Designing a minibinder for a polyketide cyclase

How does a small protein cover a greasy surface while satisfying the positive charges around it? That is the problem posed by this site on a polyketide cyclase from Actinomycetota, where a helix and nearby loops and strands mix hydrophobic side chains with arginine and lysine.

The target sequence is: MAKQEFEVTVHSAAPPGAVYQLLRDGSTWPVWSPLERFELEKPGSPEPESVGAIRNFHTGRYKVREQVAELVPDRRFSYTLLSGLALKDYRADVDLTPSGEGTDIRWHTSFRPKVPGMGWIYRRALHKLTTDVATGLASYAAGK

The starting binder, 72 residues long, is: EEEEEEEFSEDEKKELLKAAKKLIKKIKKYFKGDDDFNEKDLEELLKYVKKNPYYAIEFIKSMNILFELFFR

Predicted structure:
Amino acid sequence: MAKQEFEVTVHSAAPPGAVYQLLRDGSTWPVWSPLERFELEKPGSPEPESVGAIRNFHTGRYKVREQVAELVPDRRFSYTLLSGLALKDYRADVDLTPSGEGTDIRWHTSFRPKVPGMGWIYRRALHKLTTDVATGLASYAAGK
Amino acid sequence: EEEEEEEFSEDEKKELLKAAKKLIKKIKKYFKGDDDFNEKDLEELLKYVKKNPYYAIEFIKSMNILFELFFR
């Protein structure tokens, strides 16, 4: 089944460290994203939300489960999707580049649909969601 | 014993088709007028649901989660 991918780029006036800390703290995601509730299902190492951590995000009665895959302090936060969407090989890479006193946020996502022919719907829907999430992150990190 | 009906009862099939049609209404609502929008894909989705109920459940649940995240 055909691989789907997209990329979102936004700018935040906040420094990379502030943006990175918000990504690392799943409990903040409901504050700046459309996601409503956070649970830490399994801690990673050495800190609870380090690589290997399984993070749950809820919207209403639905849940997605993500696993932290790669961390580069203040520069990269990457995760995979374990369940909650009918996708396989899902990976998101959030790259933070210093830009003046702020940060350029690049959010790249790739996956394959489990249902043939439905890839464009997933790509369009996830592109829209990721744009809202990245925009919320950029704004929240820079503001109050 | 080989019970093909044990996979899906008639009530389960009816509920699955209801869920698929409801999902299609959401797709039309959010993507109507979009260049990628294609009603043939939606018609094929209904055929897929009837032919492959197991895989269709996973897709419908997945898309509903995605649309809950997208609420406008």
């Amino acid at each position: 089944m055909a691989k789907q991918e997209f990329e979102v780029t936004v700018h935040s006036a906040a420094p990379p460290g502030a943006v990175y800390q918000l990504l690392r703290d799943g409990s903040t995601w409901p504050v700046w994203s459309p996601l409503e509730r956070f649970e830490l299902e399994k801690p990673g190492s050495p800190e609870p939300e380090s690589v290997g951590a399984i993070r749950n995000f809820h919207t209403g009665r639905y849940k997605v489960r993500e696993q932290v895959a790669e961390l580069v302090p203040d520069r990269r936060f990457s995760y995979t999707l374990l369940s909650g969407l009918a996708l396989k090989d899902y990976r998101a890479d959030v790259d933070l580049t210093p830009s003046g006193e702020g940060t350029d946020i690049r959010w790249h996502t790739s996956f394959r649909p489990k249902v043939p022919g439905m890839g464009w719907i997933y790509r369009r829907a996830l592109h829209k969601l990721t744009t809202d999430v990245a925009t919320g992150l950029a704004s929240y990190a820079a503001g109050k | 014993e080989e019970e093909e009906e044990e996979e899906f009862s008639e009530d389960e099939k009816k509920e699955l088709l209801k869920a698929a049609k409801k999902l299609i209404k959401k797709i039309k609502k959010y993507f109507k007028g979009d260049d990628d929008f294609n009603e043939k894909d939606l018609e094929e989705l209904l055929k897929y649901v009837k032919k492959n109920p197991y895989y269709a459940i996973e897709f419908i649940k997945s898309m509903n989660i995605l649309f809950e995240l997208f609420f406008r």

Each step makes changes to the parent sequence, the best design so far. All structures and binding outcomes here are computational predictions, not experimental observations.

Problem: Binder Asp36 touches target Trp120 and forms a salt bridge with Arg123, while binder Leu66, in helix 3, meets target Tyr122, Ala125 and Leu126. With Asp36Glu + Leu66Phe, is binding tightened or loosened?

Solution: Greatly tightened, by the look of the prediction, and this becomes the parent sequence. Both positions keep their partners. Glu36 adds a salt bridge to target Arg124, and Phe66 reaches target Leu85 and Leu129. Fuller hydrophobic packing, better charge pairing or both may be responsible.

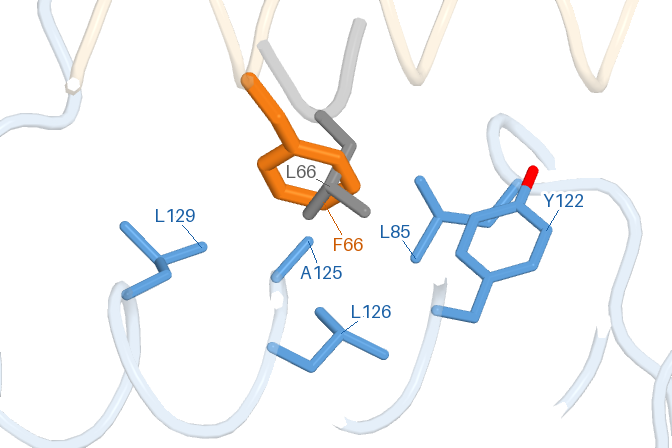
Leu66Phe, with the old side chain gray, the new one orange, and target Leu85, Tyr122, Ala125, Leu126 and Leu129 blue. Here and below, any dashes link polar atoms that lie close in one sampled model; the description keeps to bonds found in a majority of the models.

Problem: In a binder loop, Glu36 pairs with target Arg123 and Arg124, and Asn38 grazes target Trp120. How does Glu36Gln + Asn38Ile bind compared with the parent sequence?

Solution: It is predicted to bind much more weakly. Ile38 remains peripheral, and Gln36 keeps only target Trp120. The lost salt bridges are the likeliest cause.

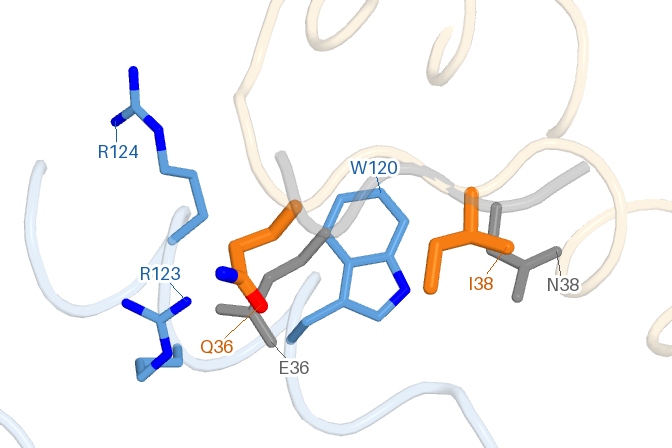
Glu36Gln + Asn38Ile beside target Trp120, Arg123 and Arg124.

Problem: Binder Ile60 has no lasting target contact, whereas Ser62 touches target Tyr62 and Leu85 and hydrogen-bonds to Tyr122. Does Ile60Val + Ser62Ala bind more tightly?

Solution: No, far less tightly in the model. Ala62 touches target Tyr122 without the hydrogen bond, and the binder shifts. The serine hydroxyl may help position helix 3.

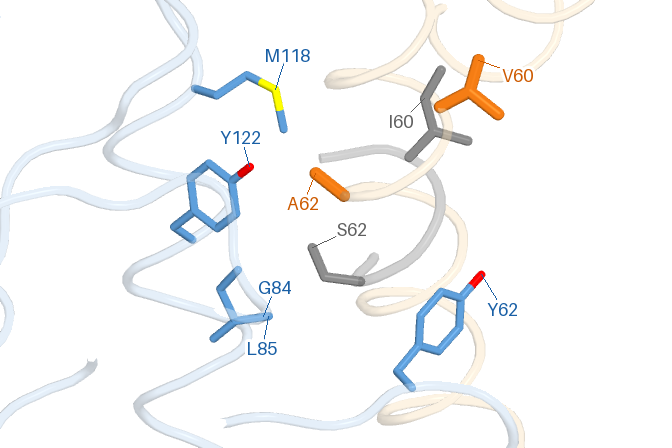
Ile60Val + Ser62Ala with target Tyr62, Leu85 and Tyr122.

Problem: Binder Glu36 engages target Trp120, Arg123 and Arg124, and binder Tyr55 rests against target Lys114. What's the verdict on Glu36Pro + Tyr55Phe?

Solution: Unfavourable, with much weaker predicted binding. The binder moves, leaving Pro36 against target Arg124 and Phe55 against target Val115 and Met118. Proline cannot form salt bridges and may also distort the loop.

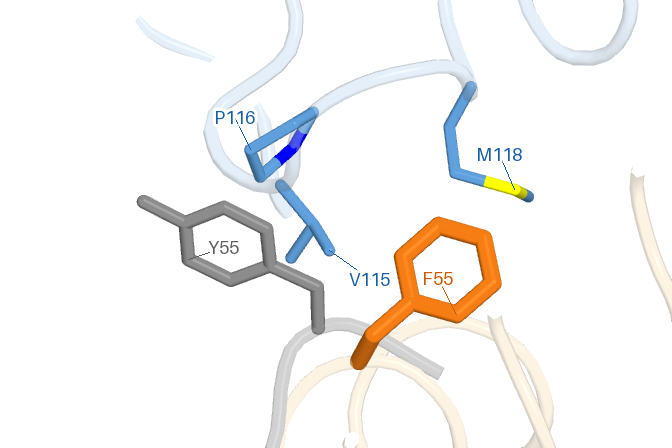
Tyr55Phe near target Val115, Pro116 and Met118, with the old binder overlaid on the new pose.

Problem: Binder Ile27 touches target Ile121, and binder Phe66 covers the target patch around Leu85 and Leu126. Does Ile27Tyr + Phe66Trp tighten or loosen binding?

Solution: It loosens it sharply, the model suggests. The binder cannot be placed reliably, so its contacts are unknown. Either larger ring might crowd the interface.

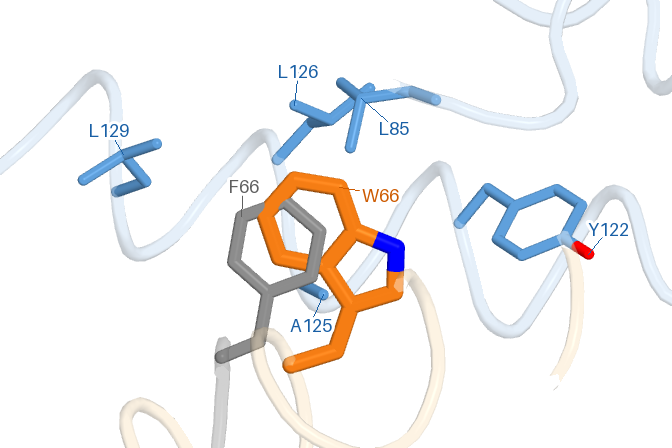
Phe66Trp with target Leu85, Tyr122, Leu126 and Leu129.

Problem: Binder Phe31, in helix 1, lies against target Trp120, Ile121 and Arg124, while binder Glu36 pairs with the target arginines. How does Phe31Tyr + Glu36Asp compare with the parent sequence?

Solution: It is predicted to bind more tightly and becomes the parent sequence, with Phe66 retained. Asp36 keeps the salt bridges, Tyr31 lets go of target Ile121, and binder Met63 gains target Ala125. A hydroxyl may suit this charged edge, but the contacts don't clearly explain the gain.

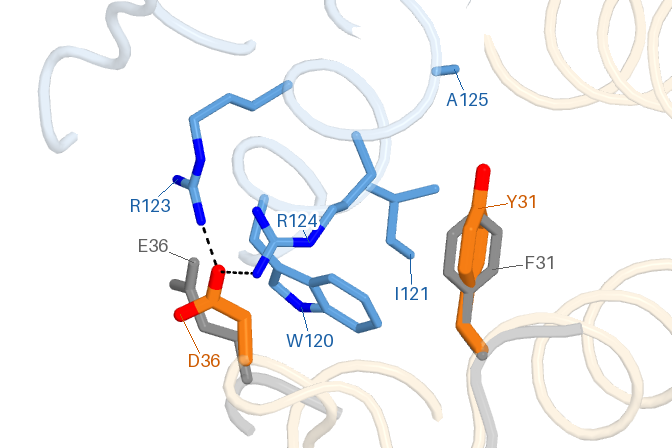
Phe31Tyr + Glu36Asp beside target Trp120, Ile121, Arg123 and Arg124.

Problem: Binder Tyr31 meets target Trp120 and Arg124, and binder Phe66 spans target Leu85, Tyr122, Ala125, Leu126 and Leu129. Does Tyr31Phe + Phe66Ile bind more tightly?

Solution: No, predicted binding is far weaker. Phe31 keeps the same partners, but Ile66 loses the target leucines, suggesting that it underfills the patch.

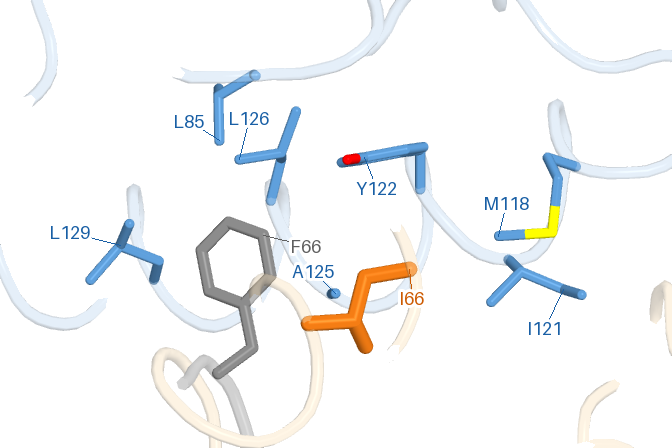
Phe66Ile among target Leu85, Tyr122, Ala125, Leu126 and Leu129.

Problem: Binder Glu5 has no stable target partner, while Phe70 touches target Ala125, Lys128 and Leu129. What's the verdict on Glu5Asp + Phe70Ile?

Solution: Strongly unfavourable for modelled binding. Ile70 keeps those neighbours, although binder Glu58 loses its hydrogen bond to the target Gly84 backbone. The local contacts don't account for so large a drop.

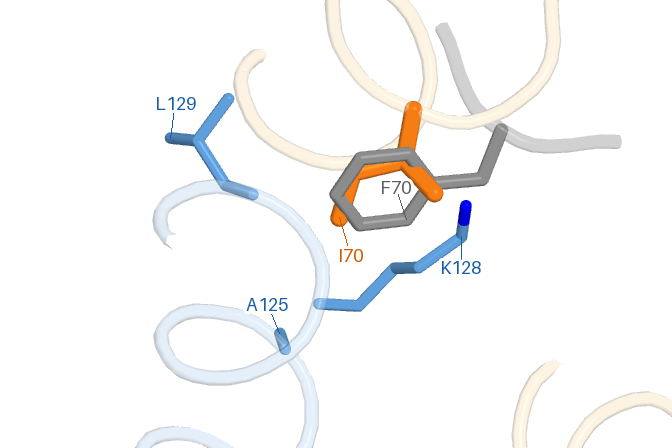
Phe70Ile beside target Ala125, Lys128 and Leu129.

Problem: Binder Asp35 brushes target Arg124. Binder Tyr48, in helix 2, lies on target Val115 and Pro116 and hydrogen-bonds to the Lys114 backbone. With Asp35Thr + Tyr48Arg, is binding tightened or loosened?

Solution: Greatly loosened, going by the prediction. The binder shifts, Thr35 loses touch, and Arg48 keeps only target Pro116. A flexible cation is probably a poor substitute for a ring on this lysine-bearing loop.

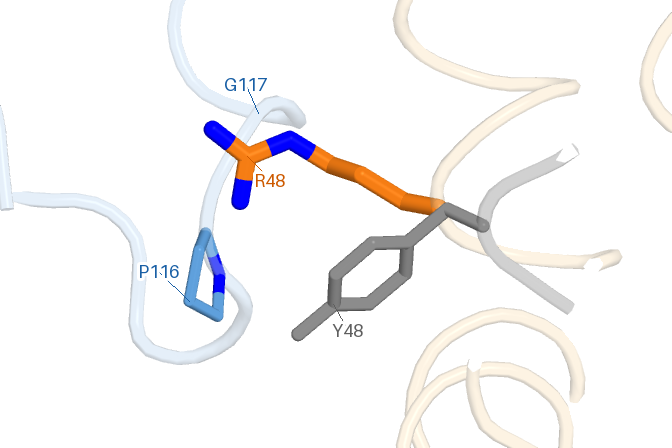
Tyr48Arg near target Pro116 and Gly117, with the old binder overlaid on the new pose.

Problem: Binder Leu42 skims target Met118 and Ile121, and binder Tyr55 leans on target Lys114. How does Leu42Pro + Tyr55Glu bind relative to the parent sequence?

Solution: Much more weakly, as computed. Pro42 makes no lasting contact, and Glu55 only grazes target Ala86 and Lys114, without a salt bridge. Proline may also disrupt helix 2.

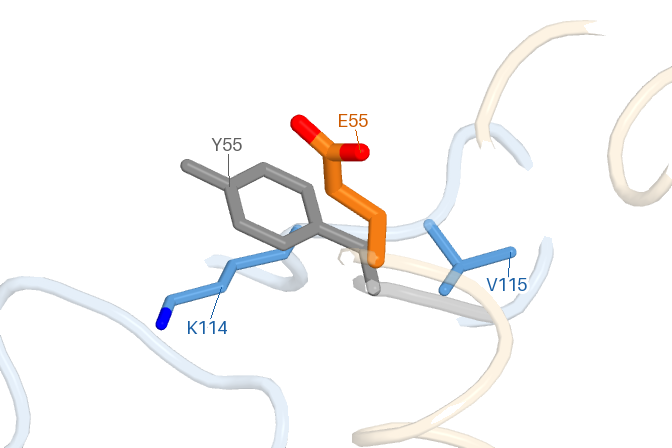
Tyr55Glu beside target Lys114 and Val115.

Problem: Binder Phe37 touches target Trp120, and binder Phe59 sits against target Met118, Ile121 and Tyr122. Does Phe37Tyr + Phe59Met bind more tightly?

Solution: No, it is expected to bind less tightly. Tyr37 keeps its partner, while Met59 trades target Ile121 and Tyr122 for Ala86 and Val115. Reduced packing on the target helix may be the cost.

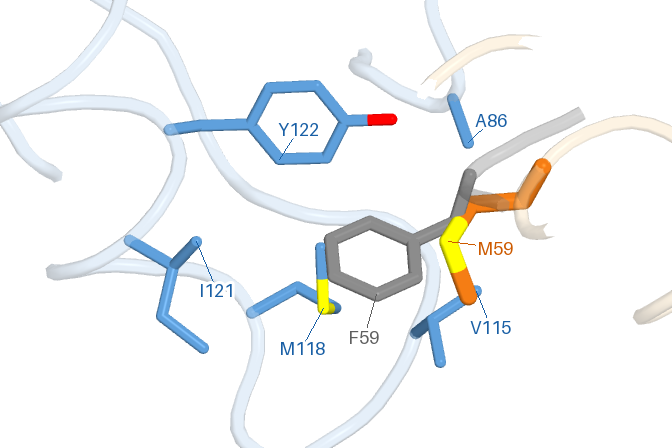
Phe59Met among target Ala86, Val115, Met118, Ile121 and Tyr122.

Problem: Binder Ser62 hydrogen-bonds to target Tyr122, and binder Met63 contacts target Ile121, Tyr122 and Ala125. What's the verdict on Ser62Asp + Met63Gln?

Solution: Unfavourable, with far weaker predicted binding and no trustworthy arrangement to inspect. Burying a charge and an amide in this greasy centre would probably be costly, since both must shed water.

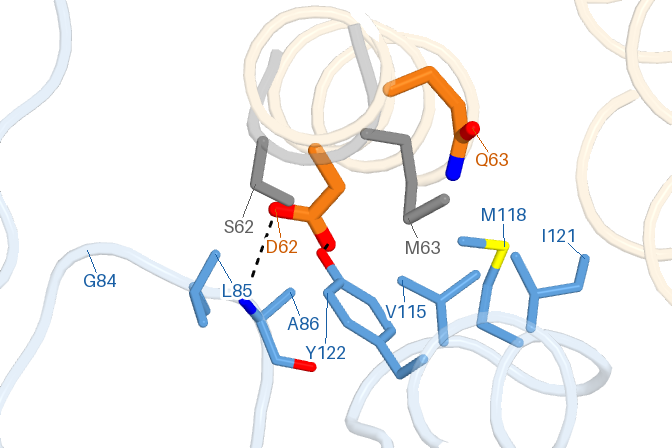
Ser62Asp + Met63Gln with target Leu85, Met118, Ile121 and Tyr122.

Problem: Binder Glu3 makes no persistent target contact, while Asp34 forms a salt bridge with target Arg124. With Glu3Asp + Asp34Thr, is binding tightened or loosened?

Solution: Loosened a great deal, according to the model. Thr34 still touches that arginine but cannot pair with its charge, which plausibly explains the loss.

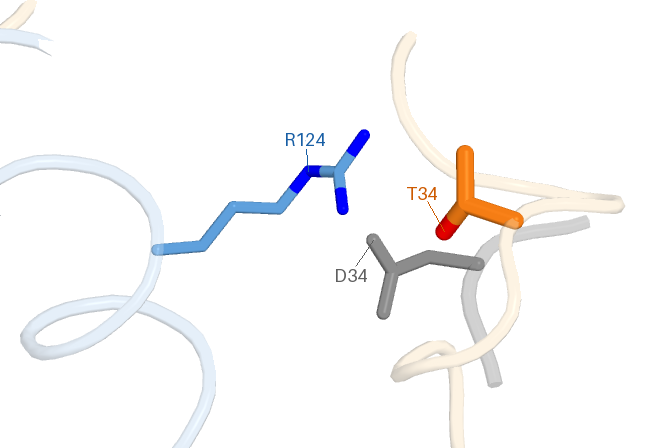
Asp34Thr beside target Arg124.

Problem: Binder Leu42 lightly touches target Met118 and Ile121. Binder Glu58 lies along target Gly84, Leu85 and Ala86, hydrogen-bonds to the Gly84 backbone and pairs with Lys114. How does Leu42Tyr + Glu58Tyr compare with the parent sequence?

Solution: It is predicted to bind much more weakly, and its placement is too uncertain to assign contacts. The missing charge or the added bulk could be responsible.

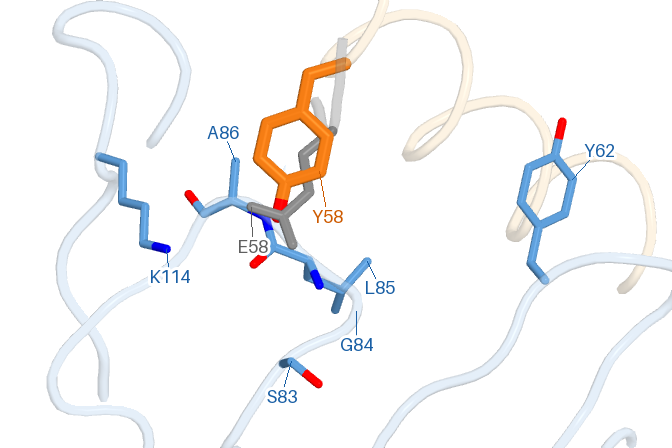
Glu58Tyr with target Gly84, Leu85, Ala86 and Lys114.

Problem: Binder Glu1 has no regular target partner, and Tyr55 rests on target Lys114. Does Glu1Trp + Tyr55Trp bind more tightly?

Solution: No, far less tightly in the prediction. Trp1 brushes target Lys114, and Trp55 spreads across target Lys114, Val115 and Pro116. However, binder Tyr48 loses target Val115, and binder Glu58 loses its backbone hydrogen bond. The bigger ring may displace useful neighbours.

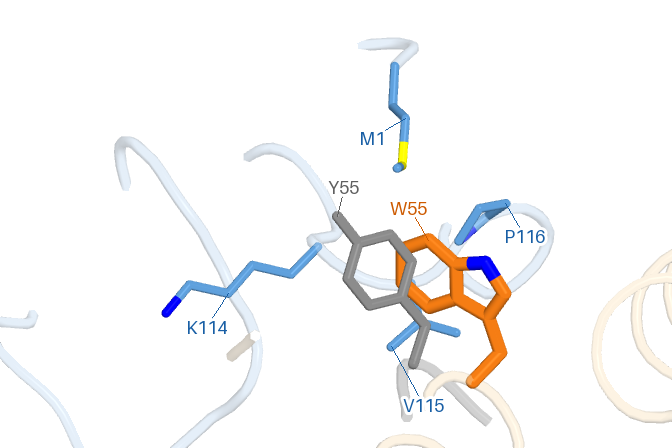
Tyr55Trp near target Lys114, Val115 and Pro116, with the old binder overlaid on the new pose.

Problem: Binder Asp36 touches target Trp120 and pairs with Arg123 and Arg124, while binder Phe66 covers the target's leucine patch. What's the verdict on Asp36Glu + Phe66Ile?

Solution: Unfavourable, with much weaker computed binding. Glu36 loses target Trp120 and the Arg124 salt bridge, and Ile66 reaches only target Tyr122 and Ala125. Glu36 also appears in an improved design, so the smaller side chain at 66 is the likelier culprit.

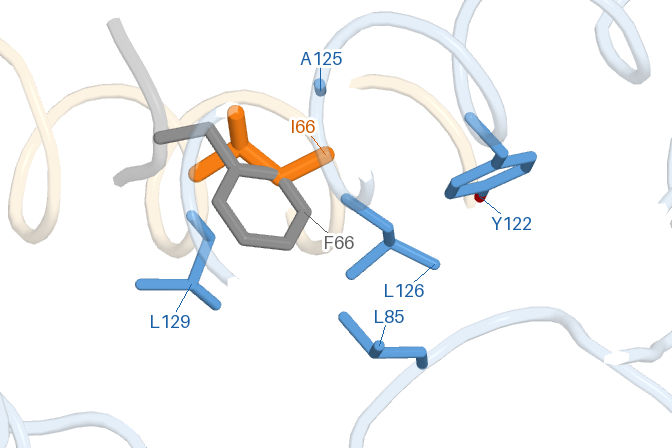
Phe66Ile with target Leu85, Tyr122, Ala125, Leu126 and Leu129.

The best design overall comes from the sixth step. It differs from the start by Phe31Tyr + Leu66Phe and is predicted to bind far more tightly, through a confidently modelled interface.

Its sequence is: EEEEEEEFSEDEKKELLKAAKKLIKKIKKYYKGDDDFNEKDLEELLKYVKKNPYYAIEFIKSMNIFFELFFR

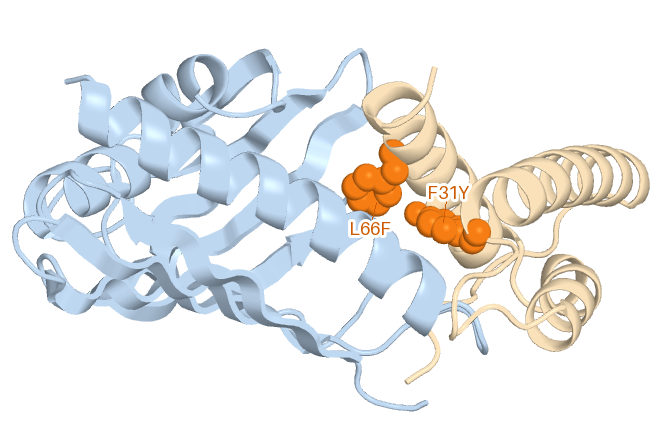
The final complex, with the target pale blue, the binder pale orange, and the side chains from Phe31Tyr + Leu66Phe as orange spheres.

What does this target want? The changes come in pairs, so lessons about single positions are inferences. The predictions favour a hydrophobic face on binder helix 3, built from Phe59, Met63, Phe66 and Phe70, with the small Ser62 hydrogen-bonding to target Tyr122. At binder position 66, phenylalanine covers the target leucines more fully than leucine or isoleucine does.

Around that core, they favour acids at binder positions 34 and 36 for the target arginines, and at 58 for target Lys114. Tyrosines at binder positions 31, 48 and 55 line the edges. The predictions argue against neutralising those acids, putting charge in the core, introducing proline at 36 or 42, or enlarging 55 or 66 to tryptophan.